Changing an antibody Fv against a bacterial GIY-YIG domain

A glycine at the very end of the target chain lies within the binding site, alongside a stretch of strand and several charged helical residues. The target is a bacterial GIY-YIG domain-containing protein, possibly one domain of a larger chain. All structures and binding effects here come from computation, not measurement.

Target: MDKHYVYIVKCKDDSLYTGYAKNVEQRVAKHNKGLGAKYTKVRRPVVLVYQEVYETKSEALKREYQIKQYSRNKKLALIKEG

Starting Fv: VH: QVQLQQPGTDLVKPGASVKLSCKASGYTSDNVWMHWVKQRPGQGLEWIGNINLNTGGTNQNEKFKNKATLTVDKSSSTAYMHLSSLTSEDSAVYYCAIRLSDNIYWGQGTTLTVSS VL: DIVMTQSQKFMSTSVGDRVSVTCKASQNVLDEVAWYQQKPGQSPKALIYSATNRISGVPDRFTGSGSGTDFTLTISDVQSEDLTEYFCEQRFSPFPTFGGGTKLEIK

Modelled complex:
């Protein structure tokens, strides 16, 4: 059964980046190698601070979109409360 | 005020399964995570996993991947933890907990005894 | 996993003393540490969140300090009800981990 991850990484400059992956550990490693995203490449190292696992890609992508719409403060609350 | 209701005790035989419940009330957040924590007698606390009471998303400690399954009934705000293939190592108190920005609330715990 | 180490399993103290319980993280966890008290037969009770913030209703004699990897819970003017067990927890990663606990005992 495939797992679908929605995650947040904290970047070197304290910014937050939300993403989707089938393997969150591999995806974070790619970010730290500069092979992940433009945003994170220049803000390395990044560290995983939050994740959620879903059984379907559809659920995970819907949740990723929702979290990307949150303010920084709401993302921080999600991280602290999760 | 947040309240977490758990059954007090359960006695089961080795090899059986059990479903532990935790009913949450008194919270207003639209993103509430229910955490499950194991404590064996005289031992420390071990995080099992969590479930989002609003979305059903989960996280789980790899140690419990094949032991515990977390589900939620969103309409009643009740989280469940299914423990399978019980052994004496599963005898413990199992807590549920909710973390909010200014406090952490714990259930009273369910004492599970696995005895032959 | 981030390991939280409470190197002192037992500490002896007396009522009225000042005692410090320490907790060391295996990597930088910023200020994302909570402290719990647990009396025998009871659920954990949160004392401190975010390393230094006292939970409402917790007596002023409980003070949290530290950041990064080294964290301390200090109890000033120890009361008899404080002679119980204390745990730290990191919540920096998506996989929270607890320290092994420190029991305060009567000297």
């Amino acid at each position: 059964m495939d797992k679908h991850y929605v995650y947040i990484v904290k970047c070197k400059d304290d910014s937050l980046y939300t993403g989707y992956a089938k393997n969150v550990e591999q995806r974070v490693a790619k970010h730290n190698k500069g092979l992940g995203a433009k945003y994170t490449k220049v803000r390395r190292p990044v560290v995983l601070v939050y994740q959620e696992v879903y059984e379907t890609k559809s659920e995970a992508l819907k949740r990723e979109y929702q979290i990307k719409q949150y303010s920084r403060n709401k993302k921080l609350a999600l991280i602290k409360e999760g | 005020q947040v309240q977490l209701q758990q059954p007090g005790t359960d006695l089961v035989k080795p090899g059986a399964s059990v479903k532990l419940s935790c009913k949450a009330s008194g919270y207003t957040s639209d993103n509430v995570w229910m955490h499950w924590v194991k404590q064996r007698p005289g031992q420390g606390l071990e995080w099992i996993g969590n479930i989002n009471l609003n979305t059903g998303g989960t996280n789980q400690n790899e140690k419990f991947k094949n032991k515990a399954t977390l589900t939620v009934d969103k309409s009643s705000s009740t989280a469940y933890m299914h423990l399978s293939s019980l052994t004496s190592e599963d005898s413990a108190v199992y807590y549920c907990a909710i973390r909010l920005s200014d406090n952490i609330y714990w259930g009273q715990g369910t004492t599970l005894t696995v005895s032959s | 996993d981030i390991v939280m180490t409470q190197s002192q399993k037992f500490m002896s103290t007396s009522v009225g003393d000042r005692v410090s319980v320490t907790c060391k993280a295996s990597q930088n966890v910023l200020d994302e540490v909570a402290w719990y008290q647990q009396k025998p037969g009871q659920s954990p009770k949160a004392l401190i969140y975010s390393a230094t913030n006292r939970i409402s209703g917790v007596p002023d004699r409980f003070t949290g300090s530290g950041s990064g990897t080294d964290f301390t819970l200090t109890i000033s003017d120890v009361q008899s009800e404080d002679l119980t067990e204390y745990f730290c927890e990191q919540r920096f990663s998506p996989f929270p981990t607890f320290g092994g606990g420190t029991k305060l005992e009567i000297k």

HC and LC mark the binder's heavy and light chains, each numbered sequentially. Every trial is compared with the parent sequence, the best design so far.

Trial 1. HC S101Y replaces a CDR-H3 serine whose backbone hydrogen-bonds to target E81. The change is predicted to destabilize the complex greatly, and no reliable pose emerges. Tyrosine may be too bulky here.

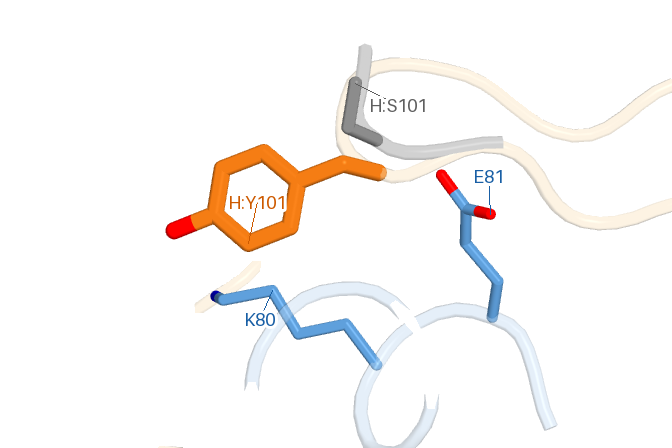
HC S101Y on the parent pose near target K80 and E81, with the old side chain gray, the new orange and target residues blue. Throughout, dashed lines are the polar contacts of just the one model drawn; the text goes by what most predictions agree on, which may be fewer bonds.

Trial 2. HC N31S shortens a CDR-H1 residue that hydrogen-bonds to target R63 and Y70 and lies against L78. Predicted binding is essentially unchanged, so the parent stays. Serine keeps only the R63 bond, while a new bond from HC H35 to the target E81 backbone may compensate.

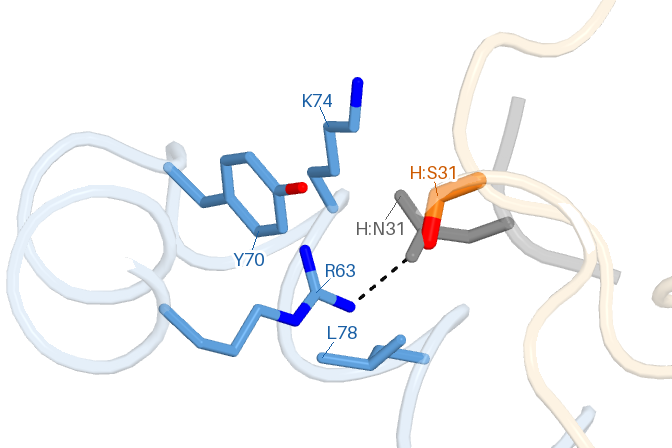
HC N31S with target R63, Y70, K74 and L78.

Trial 3. LC P94E alters the CDR-L3 proline resting on target strand residues L48 through Q51. The modelled interaction gets much weaker, with no dependable pose. A flexible, charged side chain probably suits this largely nonpolar patch poorly.

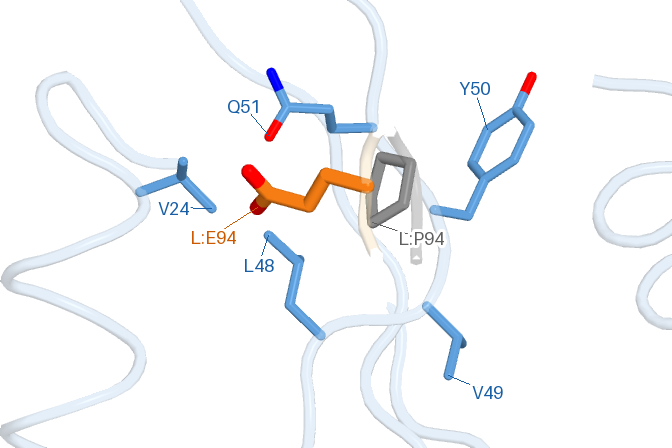
LC P94E on the parent pose, by target L48 through Q51.

Trial 4. HC D30A removes a salt bridge to target K74, HC H35T replaces a hydrogen-bond partner of the target G82 backbone, and LC P94Y alters the strand-facing proline. This variant is predicted to bind far worse. Its placement is uncertain, and any of the changes could be responsible.

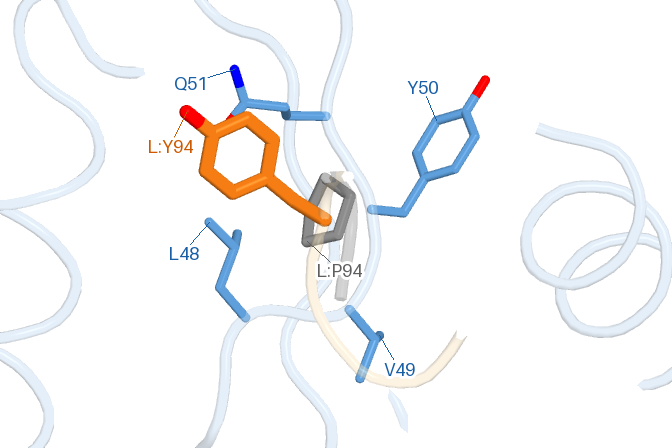
LC P94Y on the parent pose, by target L48 through Q51.

Trial 5. HC T58I alters a backbone partner of target V53, HC L100H a residue grazing target E81, and LC P94R the same proline. Together they are predicted to diminish binding sharply, leaving no trustworthy pose. The proline is a recurring suspect, though not isolated here.

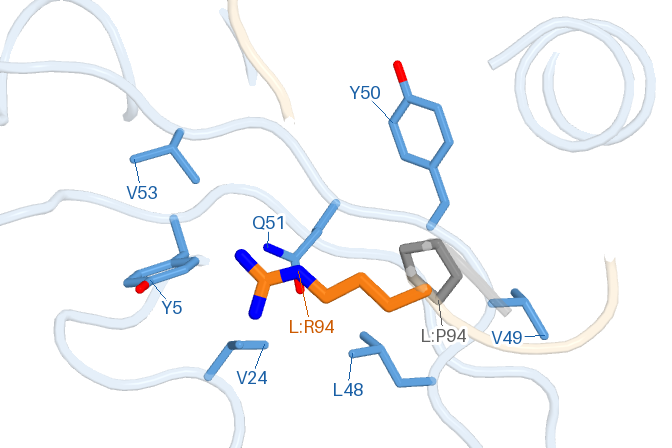
LC P94R on the parent pose, by target L48 through Q51 and V53.

Trial 6. LC S50G removes a CDR-L2 side chain that brushes target K80. The modelled interaction holds about steady, and the parent stays. Glycine makes no lasting contact and some CDR-L3 packing slips, so the serine seems dispensable.

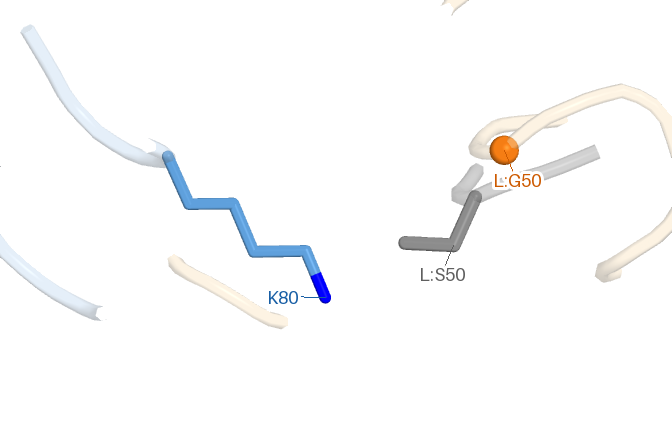
LC S50G near target K80.

Trial 7. HC W33H shrinks a CDR-H1 ring that hydrogen-bonds to target Y50 and presses against Y50, E52 and G82. The change is predicted to stabilize the complex greatly, and it enters the parent sequence. Histidine keeps the Y50 bond and trades E52 for E81. HC H35 gains a bond to the target E81 backbone and packs against G82, although some contact with target Q51 is lost. The smaller polar ring may let the target's tail settle closer.

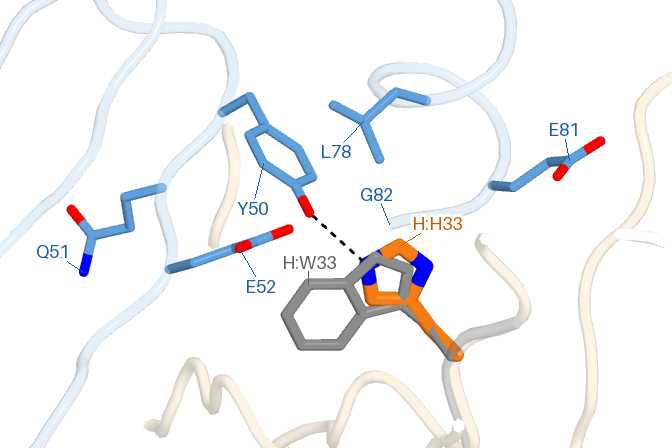
HC W33H with target Y50, E52, E81 and G82.

Trial 8. HC R99K swaps a CDR-H3 residue that now only skims target K80, E81 and G82. The variant is predicted to bind about equally well and is not kept. Lysine preserves the charge and light contact, while HC N52 gains a hydrogen bond to target E52.

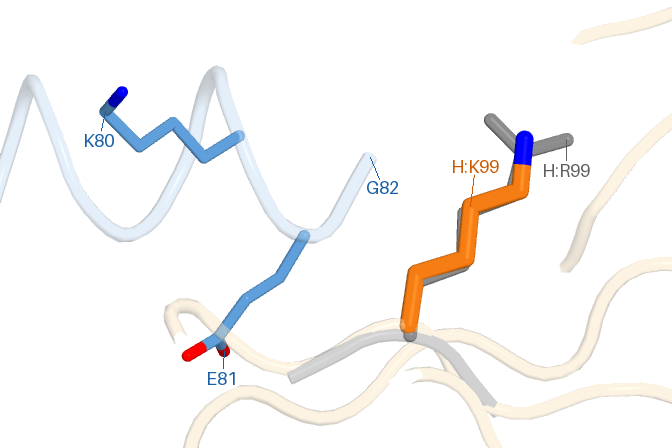
HC R99K near target K80, E81 and G82.

Trial 9. HC N31D puts an acid at the contact with target R63, Y70 and L78, HC R99K returns, and LC L30E replaces a leucine grazing target K10. The modelled interaction weakens greatly, and no pose is convincing. Since HC R99K was neutral alone, suspicion falls on one or both acids.

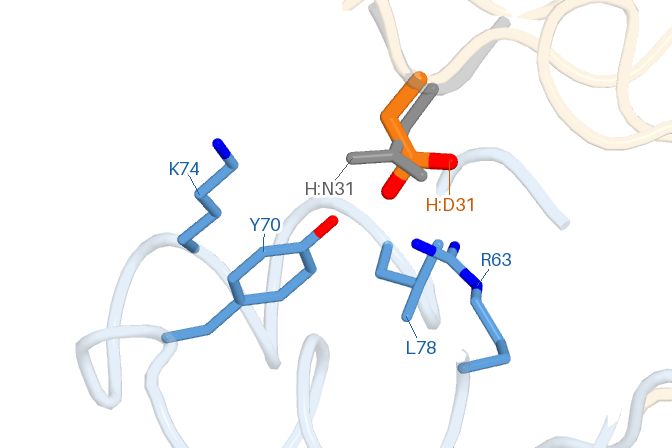
HC N31D on the parent pose, by target R63, Y70 and L78.

Trial 10. In CDR-H2, HC N52R and HC G57R replace residues lightly touching target E52 and R63, and V53 and Y54, respectively. HC N59Q lengthens a hydrogen-bond partner of target Q51. The set is predicted to destabilize the complex severely, with no settled pose. Crowding along the strand or repulsion from target R63 could contribute.

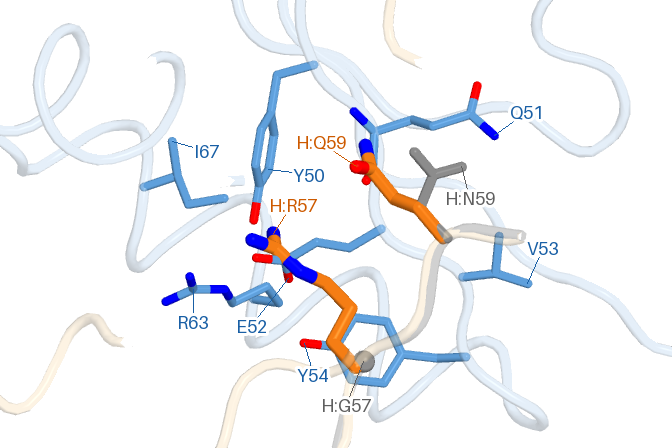
HC G57R and HC N59Q on the parent pose, by target Q51 through Y54.

Trial 11. HC D30N neutralizes an acid now just brushing target K74, and LC S93K adds charge beside target L48. HC T55A trims a residue that hydrogen-bonds to target Y54 and contacts Y54 and R63. Binding is predicted to be far worse, without a reliable pose. Losing the threonine hydroxyl is one plausible cause.

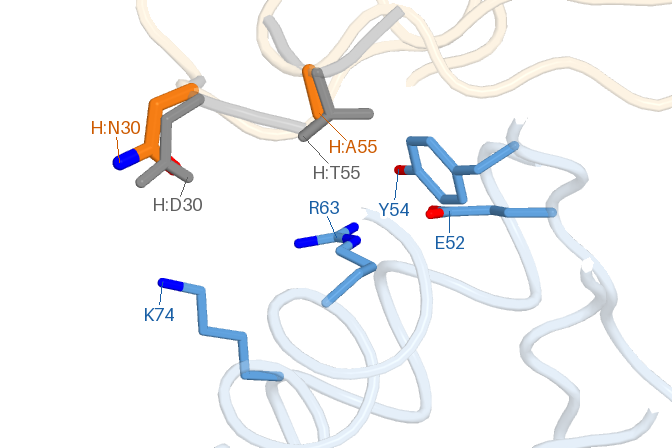
HC T55A and HC D30N on the parent pose, by target Y54, R63 and K74.

Trial 12. HC N31D, facing target R63, Y70 and L78, joins HC H33A, which removes the ring against target Y50 and the tail, and HC S101N, which barely reaches target E81. The combination is predicted to diminish binding greatly, and placement is uncertain. Alanine cannot supply the ring's hydrogen bond or bulk, which may be the main cost.

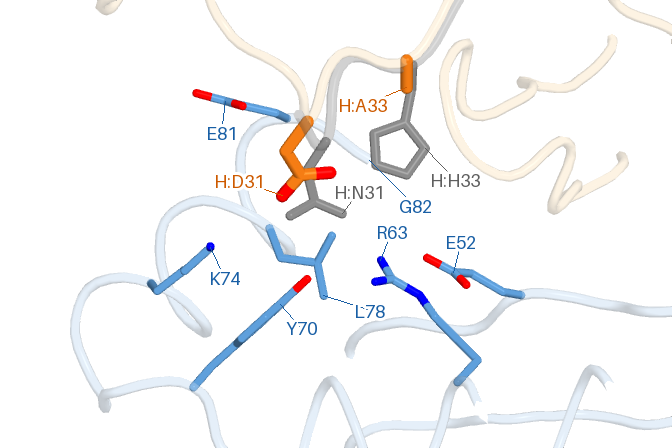
HC N31D and HC H33A on the parent pose, by target R63, Y70, E81 and G82.

Trial 13. LC L30Y, LC F92H and LC P94F replace residues touching target K10, V47, and L48 through Y50, respectively. The modelled interaction gets much weaker, and the pose shifts. LC F94 packs along the strand and forms a backbone bond with target L48, and salt bridges join HC D102 to target K80 and LC E32 to target K10. However, HC N31 loses target R63, Y70 and L78, suggesting that the local gains cost the fit elsewhere.

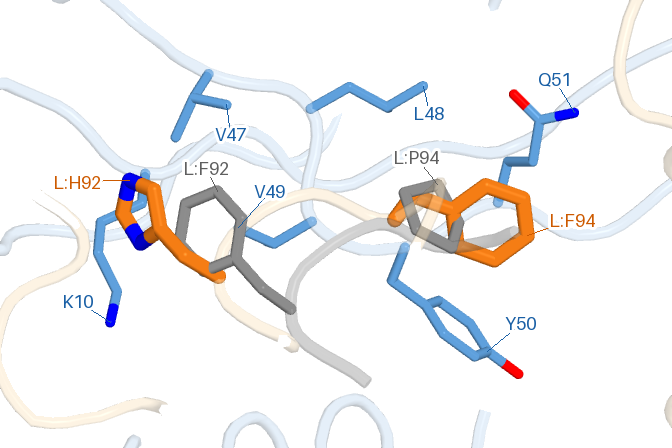
LC P94F and LC F92H with target V47 through Q51.

Trial 14. LC L30E alone replaces the CDR-L1 leucine grazing target K10. It is predicted to bind far worse, with no credible pose. So slight a contact does not explain this, but the change could account for trial 9 by itself.

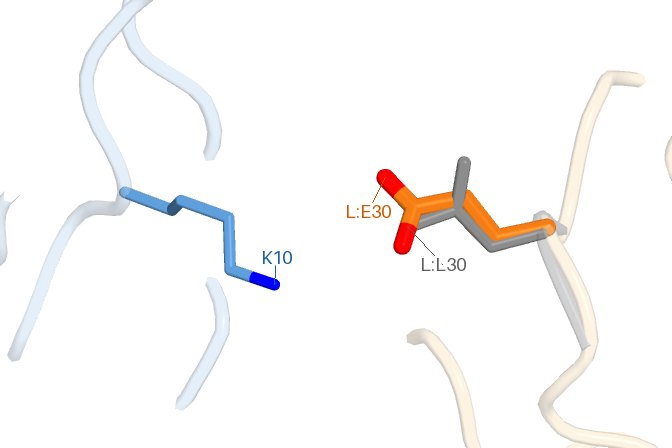
LC L30E on the parent pose, near target K10.

Trial 15. HC N31D, at target R63, Y70 and L78, accompanies HC R99K, near the target's tail, and LC D31N, which alters a residue without steady target contact. The trio is predicted to boost binding, and all three changes enter the parent sequence. HC D31 forms a salt bridge with target R63, keeps the Y70 bond and packs against Y70 and L78, despite the like charge of nearby E52. HC K99 rests on target E81, while LC N31 stays out of contact. The salt bridge is an appealing explanation, but no variant isolates it.

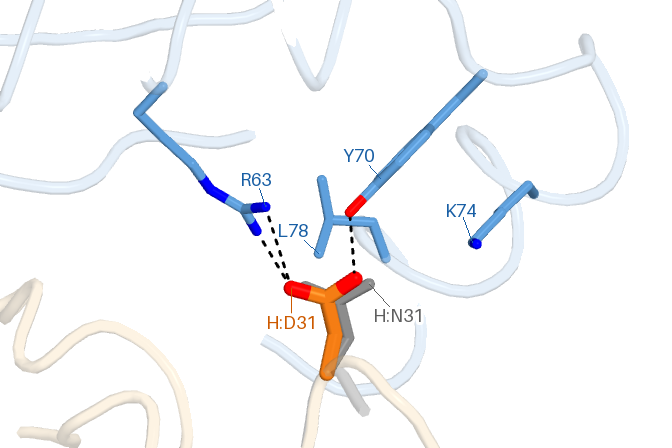
HC N31D with target R63, Y70, K74 and L78.

Trial 16. HC D31R reverses the charge that pairs with target R63 beside Y70. Predicted binding falls steeply. Arginine leaves both partners to lie against target A77, L78 and E81, forming a salt bridge with E81. That pairing apparently cannot replace the link to R63, which aspartate, asparagine and serine all make.

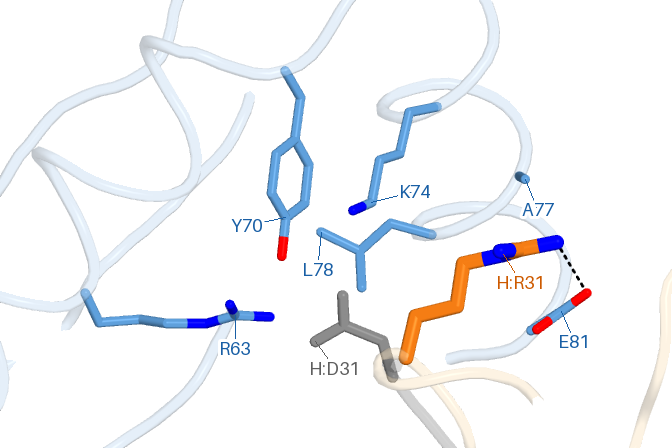
HC D31R with target R63, Y70, A77, L78 and E81.

Trial 17. HC T55D puts an acid where threonine bonds to target Y54 and lies against Y54 and R63. This is predicted to destabilize the complex greatly, leaving no dependable pose. Target E52 may repel the acid, and threonine's snug shape may matter more than an opposite charge near R63.

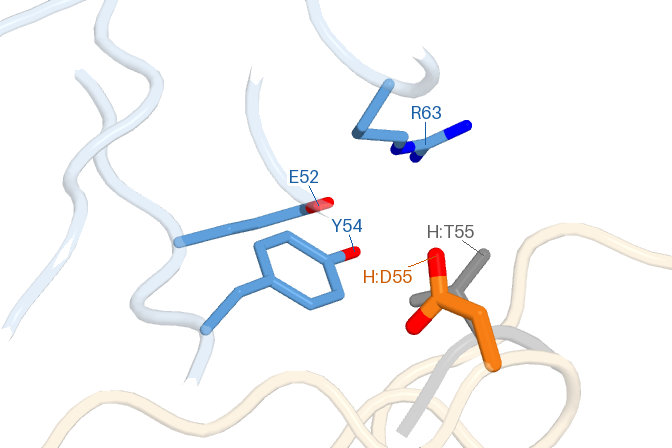
HC T55D on the parent pose, by target E52, Y54 and R63.

Trial 18. HC N50T alters a CDR-H2 residue just touching target G82. The modelled interaction is about as strong as before, and the parent stays. Threonine makes similarly faint contact, suggesting tolerance for small polar residues.

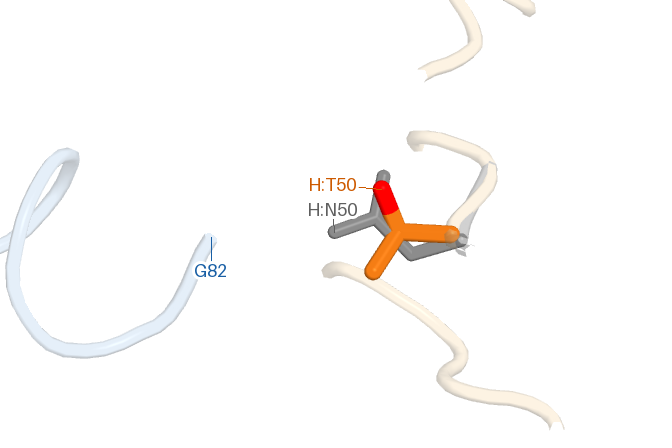
HC N50T near target G82.

The best design comes from trial 15 and carries HC N31D, HC W33H, HC R99K and LC D31N. It is predicted to bind far better than the start, with a confidently modelled interface.

Final Fv: VH: QVQLQQPGTDLVKPGASVKLSCKASGYTSDDVHMHWVKQRPGQGLEWIGNINLNTGGTNQNEKFKNKATLTVDKSSSTAYMHLSSLTSEDSAVYYCAIKLSDNIYWGQGTTLTVSS VL: DIVMTQSQKFMSTSVGDRVSVTCKASQNVLNEVAWYQQKPGQSPKALIYSATNRISGVPDRFTGSGSGTDFTLTISDVQSEDLTEYFCEQRFSPFPTFGGGTKLEIK

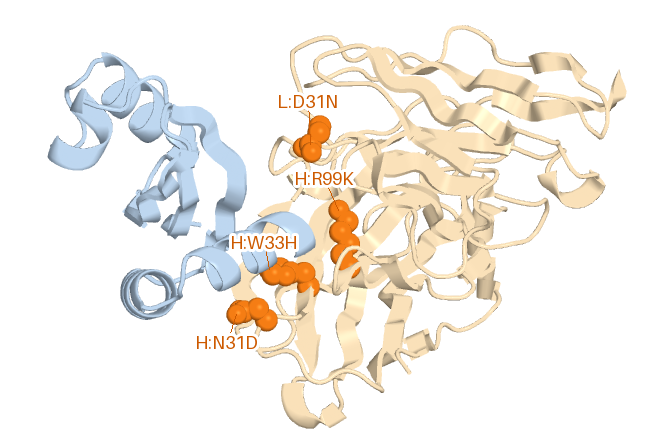
The final complex, with the target pale blue, the binder pale orange and changed side chains as orange spheres.

The predictions favor histidine over tryptophan at HC 33, bonding to target Y50 and sitting with HC H35 against the tail. They favor a short side chain at HC 31 that can engage target R63, with aspartate in the best design. Along the target strand, they support keeping HC T55 on Y54, the HC T58 backbone on V53, HC N59 on Q51, and LC F92, P94 and F95 against V47 through Q51. The final model also pairs HC D30 and D102 with target K74 and K80, and either lysine or arginine serves at HC 99.

The predictions disfavor arginine at HC 31, tyrosine at HC 101, acids at HC 55 and LC 30, and every tested variant lacking LC P94. A nearby opposite charge on the target is not enough to justify adding a charged side chain.